Designing a minibinder against an Acinetobacter TonB-dependent receptor domain-containing protein

The target, from an Acinetobacter TonB-dependent receptor domain-containing protein, had this sequence: EMSSDANASNVGTALDNIPEHAYSLSARYKFDPASKLGWYIGGGFRGETYKTMDKLDVHIPGYTVFDTEAGYDAEHWGAQLAIRNLFDKDYYAGALNENLVTLGNPRQINFTVKFNY

The starting minibinder, 93 residues long, had this one: GRRIELDILIYDDPEALDRLRQIAAKSKGYILDPKRLRRWRREVRREPRIIIRLEVFNDDDDPVERRRVDLSDRSTLRDAFRIAADLLAEALQ

All structures here were predictions, and each effect on binding was computed from them rather than measured.

The site had two parts. The binder's first strand paired through backbone hydrogen bonds with the target from Arg107 to Tyr117, while its third helix covered target Phe111, Phe115 and Tyr117. Elsewhere, a binder loop ran alongside target Asp57 to His59 and set Leu32 into a hydrophobic patch. The binder's first two helices reached target Leu103, Pro106 and the acidic pair Asp88 and Asp90.

The first variant changed binder aspartate 7 to asparagine and leucine 9 to glutamine, for a predicted gain. Asp7 had hydrogen-bonded to target Thr112, and Asn7 added bonds to target Asn110 and the Phe111 backbone. Gln9 lay against Asn110 as leucine had. An amide both donates and accepts hydrogen bonds, which probably suited this polar stretch, although neither substitution was tested alone. Both were carried forward into the working design, the best so far and the basis for further substitutions.

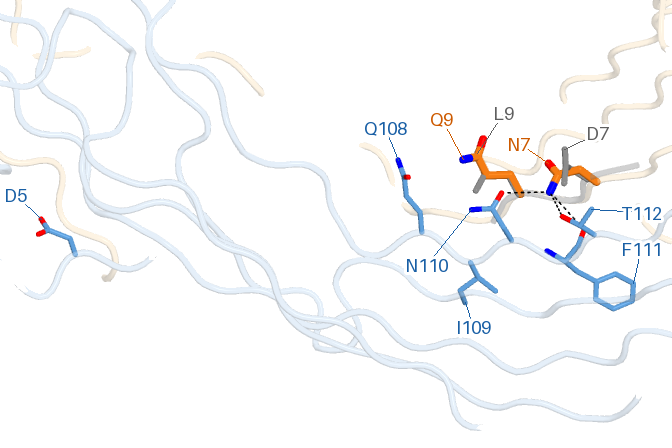
Aspartate 7 to asparagine and leucine 9 to glutamine near target Asn110 and Thr112, with old side chains gray, new ones orange and target residues blue. These views use one predicted model apiece and draw its polar contacts as dashes; only those that persist from model to model count as bonds in the text.

With binder isoleucine 4 changed to glutamate and isoleucine 8 to leucine, computed binding went down sharply. The isoleucines had paired with the backbone of target Phe115 and Phe111, and Ile4 had rested against Phe115 and Tyr117. The variant could not be placed reliably, so its contacts were unknown. A charge beside those aromatic rings was a plausible but unproven cause.

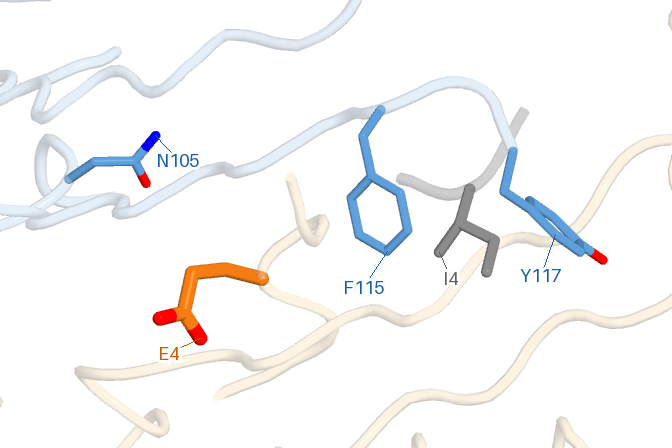
Isoleucine 4 to glutamate, with the variant laid onto the earlier pose beside target Phe115 and Tyr117.

Changing binder isoleucine 23 to leucine left computed binding about level. Ile23, in the first helix, had touched target Glu98, Asn99 and Val101, whereas Leu23 found no lasting partner. Those contacts seemed dispensable, or were offset as binder Leu17 met target Pro106. The substitution was not kept.

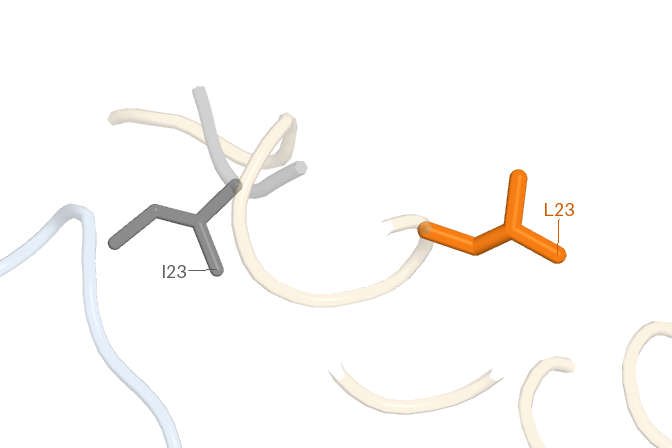
Isoleucine 23 to leucine, with the old binder laid onto the new pose and no target residue near enough to draw.

Binder leucine 20 to serine, together with lysine 28 to tyrosine, made no appreciable predicted difference. Ser20 gave up a contact with target Leu96, while position 28 traded target Asp57 for Val58 and Glu98. The binder's loop also lost backbone bonds to target Asp57 and His59 and gained one to Tyr92. These shifts may have cancelled out, and the working design stayed as it was.

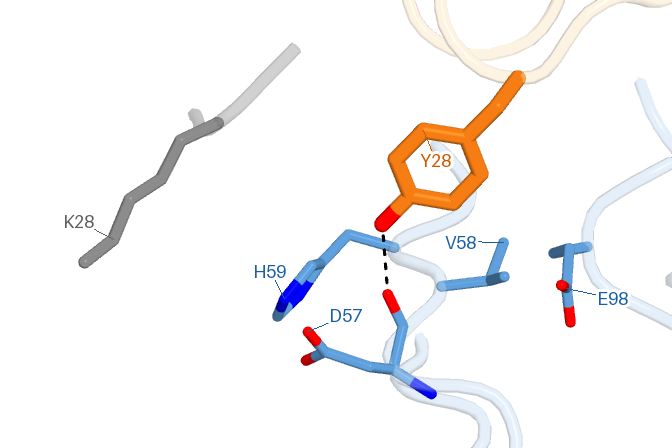
Lysine 28 to tyrosine near target Asp57, Val58 and Glu98, with the old binder laid onto the new pose.

When binder tyrosine 11 went to isoleucine, the modelled interface improved. Both side chains leaned on target Gln108, but binder Leu17 now reached target Pro106, and binder Arg38 formed a salt bridge with target Asp90. Isoleucine branches at its beta carbon and favors strands, so it may have steadied the end of the pairing. Ile11 joined Asn7 and Gln9 in the working design.

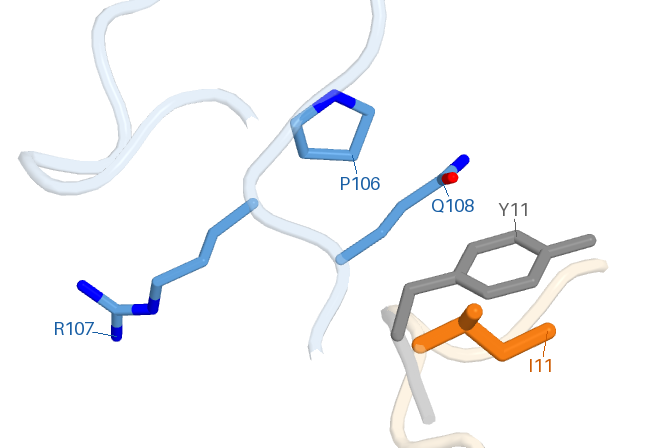
Tyrosine 11 to isoleucine beside target Pro106, Arg107 and Gln108.

Binder arginine 3 to lysine and glutamate 5 to aspartate produced a large predicted loss. Each kept its charge and its target partner, Asn116 and Lys114 respectively. Further along, binder Gln9 lost the hydrogen bond it made to target Asn110 in the working design, and binder Asp12 exchanged target Pro106 for a salt bridge with Arg107. These modest changes did not explain so large an effect.

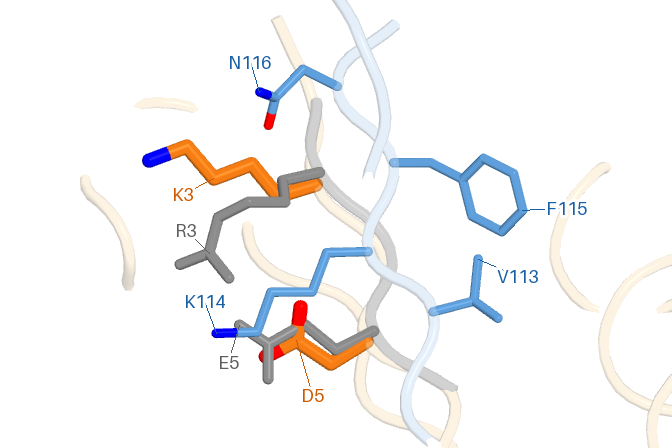
Arginine 3 to lysine and glutamate 5 to aspartate opposite target Lys114 and Asn116.

Next came binder leucine 32 to isoleucine, and computed binding went down. Leucine had nestled among target Val58, Tyr92 and Val101. Isoleucine kept the backbone bond to target His59 but touched only Tyr92 of those three. Since the two residues are isomers, shape was the likely issue: leucine branches farther from the backbone and apparently spanned the patch better.

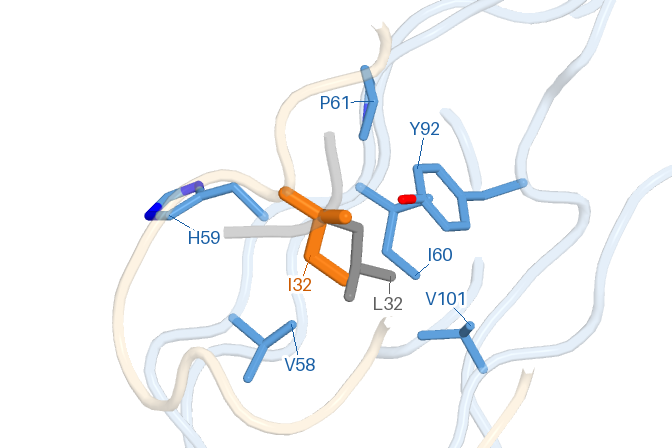
Leucine 32 to isoleucine among target Val58, His59, Tyr92 and Val101.

Changing binder leucine 20 to glutamate made the modelled interface deteriorate. Leu20 had been resting on target Leu103, whereas Glu20 lay against target Leu96 and Leu100. Serine had been tolerated here in an earlier paired substitution, so the cost may have come more from putting a charge among leucines than from removing the original side chain.

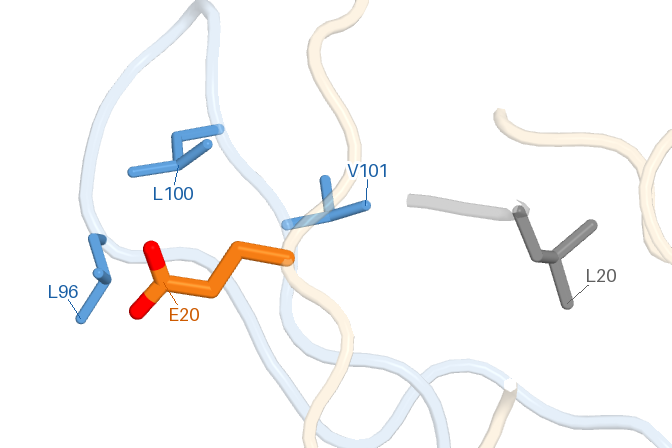
Leucine 20 to glutamate near target Leu96 and Leu100, with the old binder laid onto the new pose.

A variant combining binder asparagine 7 to histidine with isoleucine 10 to leucine gave a predicted loss. His7 still bonded to target Thr112 but lacked the bonds to Asn110 and the Phe111 backbone. Leu10 preserved the pairing with target Ile109. The thinner hydrogen-bond network was the visible suspect, though leucine's weaker preference for strands could also have contributed.

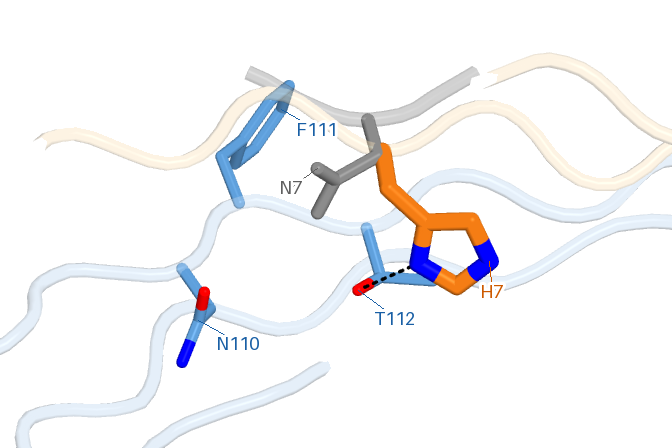
Asparagine 7 to histidine beside target Asn110, Phe111 and Thr112.

Binder arginine 3 to tryptophan and alanine 24 to glycine lowered computed binding. Trp3 spread over target Lys114, Phe115 and Asn116, where arginine had met only Asn116, and Gly24 lost a glancing contact with target Leu103. Binder Glu5 also parted from target Lys114. Glycine may have loosened the first helix, but whatever the cause, tryptophan's broader footprint did not make up for it.

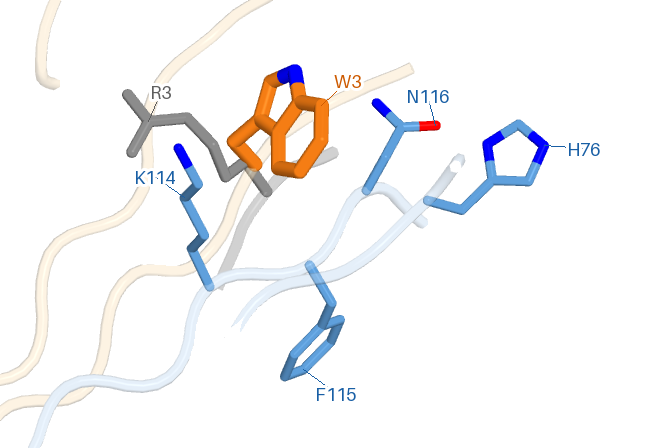
Arginine 3 to tryptophan near target Lys114, Phe115 and Asn116.

With binder arginine 2 changed to valine and isoleucine 11 to valine, the result was a predicted loss. Both positions kept their target partners, Tyr117 and Gln108, so the local contacts offered no explanation. The binder's first helix did appear to shift, with Leu17 leaving target Pro106 and Leu20 moving from target Leu103 to Leu96 and Leu100.

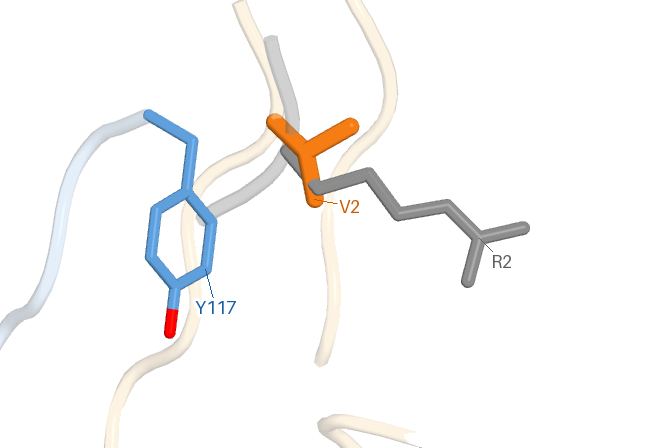
Arginine 2 to valine next to target Tyr117.

After binder leucine 17 went to phenylalanine and alanine 91 to aspartate, the modelled interface deteriorated. Phe17 kept target Pro106 and added Leu103, while Asp91 lost alanine's faint contact with target Tyr117. Along the strand, binder Arg3 and Ile8 lost side-chain contacts. Either the bulkier ring or the new charge near the aromatic patch could have been responsible.

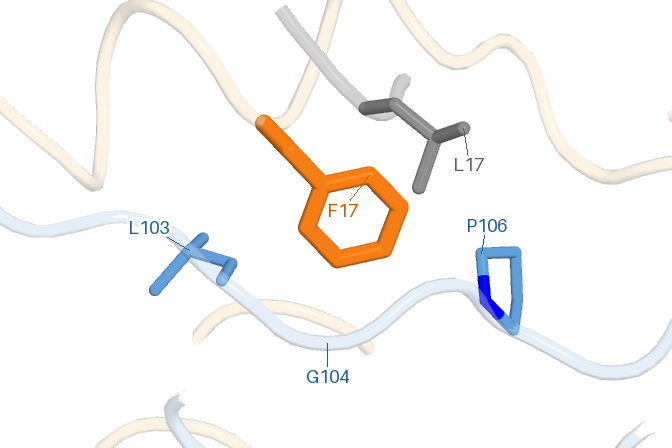
Leucine 17 to phenylalanine beside target Leu103 and Pro106.

Binder proline 34 to arginine sent computed binding down. Proline, at the start of the second helix, had sat against target Pro61. Arginine gave that up and came close to target Lys89, while binder Arg38 lost its salt bridge to target Asp90. Trading a compact nonpolar contact for repulsion between positive charges was a reasonable explanation.

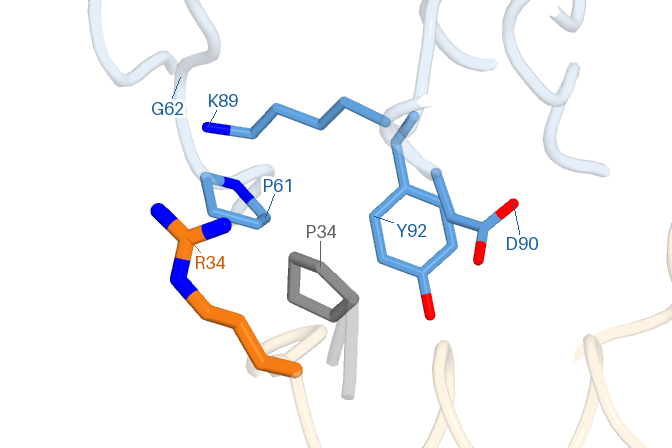
Proline 34 to arginine near target Pro61, Lys89 and Asp90.

Pairing binder arginine 2 to histidine with leucine 32 to valine brought a predicted loss. His2 held target Tyr117 much as arginine had. Val32 kept target His59 and Tyr92 but no longer reached Val58 or Val101. This echoed isoleucine at the same position and again suggested a need for leucine's reach, although histidine's share could not be separated.

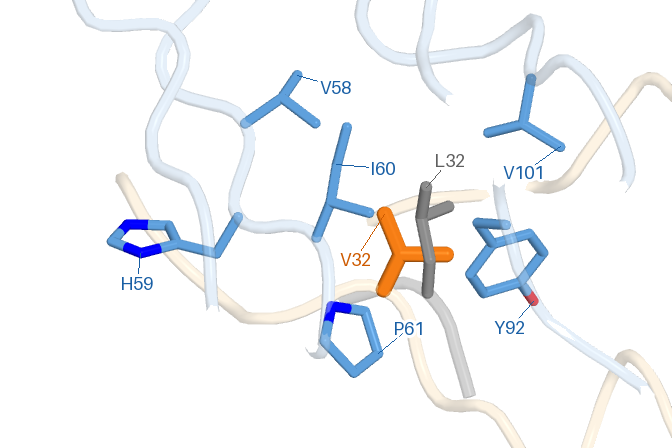
Leucine 32 to valine among target Val58, Tyr92 and Val101.

When binder glutamate 5 went to valine and isoleucine 8 to methionine, computed binding fell. Glu5 had lain along target Lys114, which valine only grazed. Met8 kept the backbone bond to target Phe111 but lost the side-chain contact, and binder Asn7 lost its bond to that residue's backbone. Both substitutions may have loosened the middle of the strand pair.

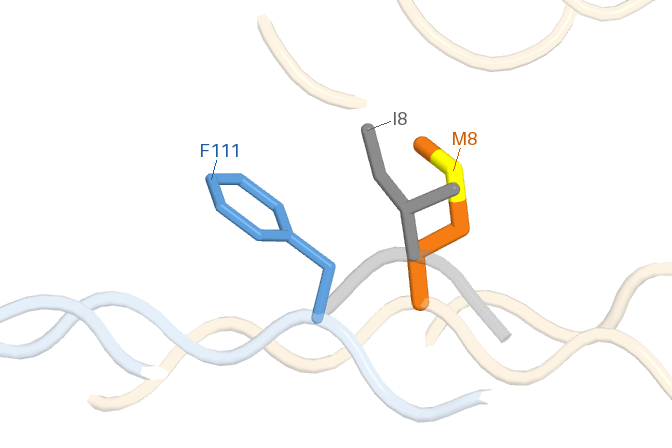
Isoleucine 8 to methionine beside target Phe111.

Changing binder tyrosine 30 to arginine worsened the modelled interface. The backbone bond to target His59 survived, but the tyrosine's contacts with target Asp57 and Glu98 disappeared. Although both are acidic, arginine formed a salt bridge with neither. The broad ring apparently fitted this surface better than a flexible, positively charged chain.

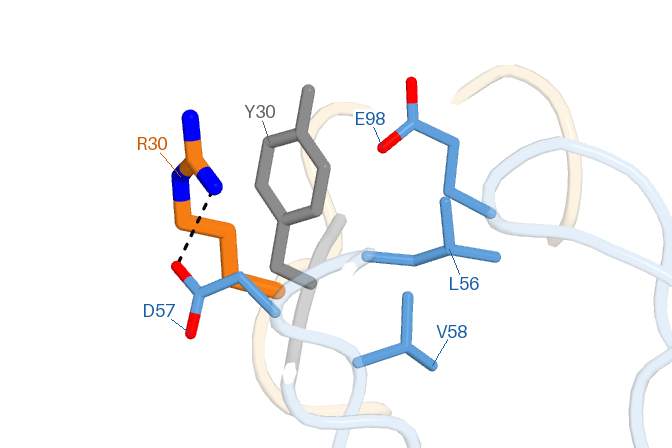
Tyrosine 30 to arginine near target Asp57 and Glu98.

Binder tyrosine 30 to lysine, combined with arginine 45 to histidine, gave a predicted loss. Lys30 retained only the backbone bond to target His59, and His45 did not replace arginine's salt bridge to target Asp88. Histidine is shorter and mostly uncharged at neutral pH, so both the missing charge and the missing tyrosine ring may have mattered.

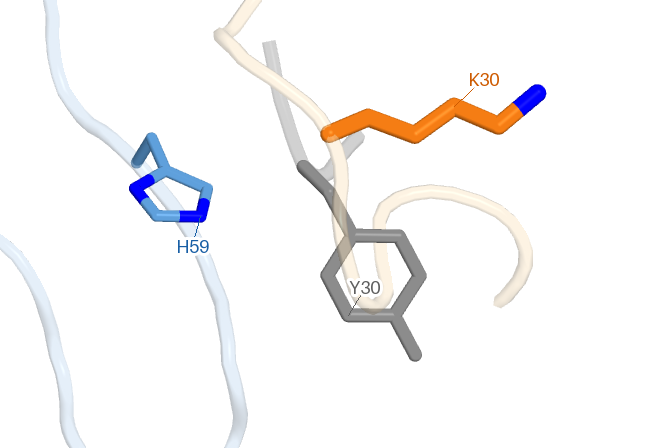
Tyrosine 30 to lysine beside target His59, with the old binder laid onto the new pose.

With binder aspartate 12 changed to threonine and leucine 88 to glycine, computed binding dropped. Position 12 exchanged its contact with target Pro106 for hydrogen bonds to Arg107. Gly88 had no side chain to lay on target Phe115 as leucine had. Losing that hydrophobic cover, and perhaps some stability in the third helix, may have outweighed the new bonds.

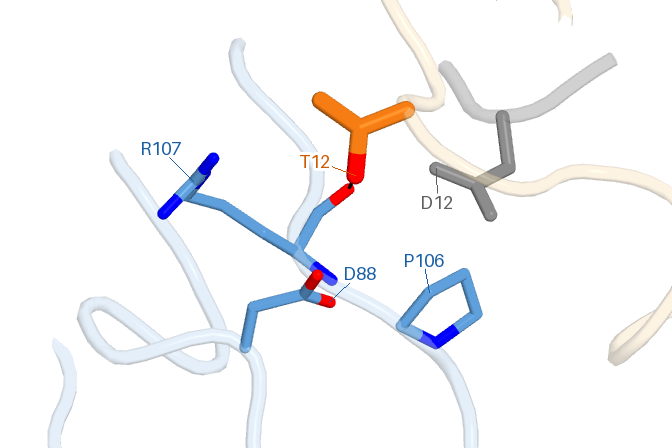
Aspartate 12 to threonine near target Asp88, Pro106 and Arg107.

Binder glutamine 9 to phenylalanine and tyrosine 30 to leucine made the modelled interface deteriorate severely. Phe9 still touched target Asn110 but could not hydrogen-bond to it. Leu30 gained a backbone bond to target Asp57 yet lost the side-chain contacts with Asp57 and Glu98. Disturbing both parts of the site at once may have accounted for the size of the effect.

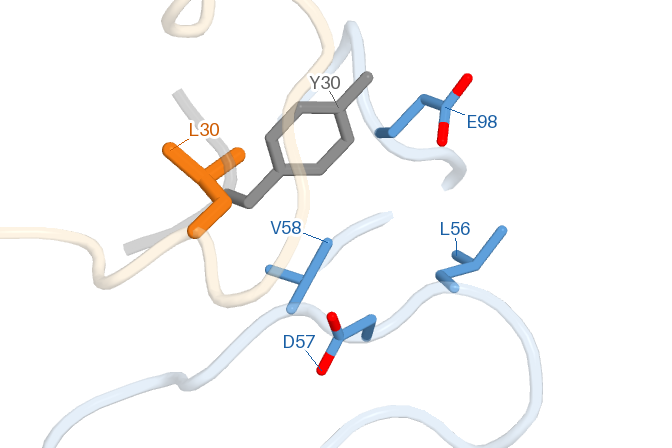
Tyrosine 30 to leucine near target Asp57, Val58 and Glu98.

The best design overall therefore carried three substitutions: aspartate 7 to asparagine, leucine 9 to glutamine and tyrosine 11 to isoleucine. It showed a large predicted gain over the start, and its interface was modelled with confidence.

Its sequence was: GRRIELNIQIIDDPEALDRLRQIAAKSKGYILDPKRLRRWRREVRREPRIIIRLEVFNDDDDPVERRRVDLSDRSTLRDAFRIAADLLAEALQ

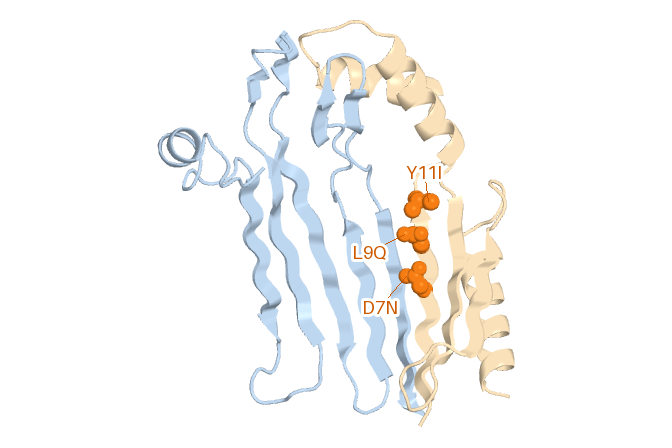
The whole final complex, with the target pale blue, the binder pale orange and the side chains that differ from the start as orange spheres.

Against this target, the predictions favored a binder strand paired with target Ile109 through Tyr117, with side chains matched to each face. Amides at binder positions 7 and 9 suited the polar face around target Asn110 and Thr112, and isoleucine at 11 suited the strand's end. On the aromatic face, the favored design kept binder Ile4 and Ile8, supported by Phe81, Leu88 and Leu92. In the other part of the site, the clearest preferences were for binder tyrosine at 30, leucine at 32 and proline at 34, with arginines retained opposite target Asp88 and Asp90.

The predictions argued against beta-branched residues at binder position 32, flexible positive chains at 30, a negative charge at 20 and a positive one near target Lys89. Less certainly, because the substitutions came in pairs, they disfavored a charge at binder position 4, shorter side chains at 3 and 5, and glycine in the helices. Neither a conservative substitution nor an extra contact guaranteed that computed binding would hold up.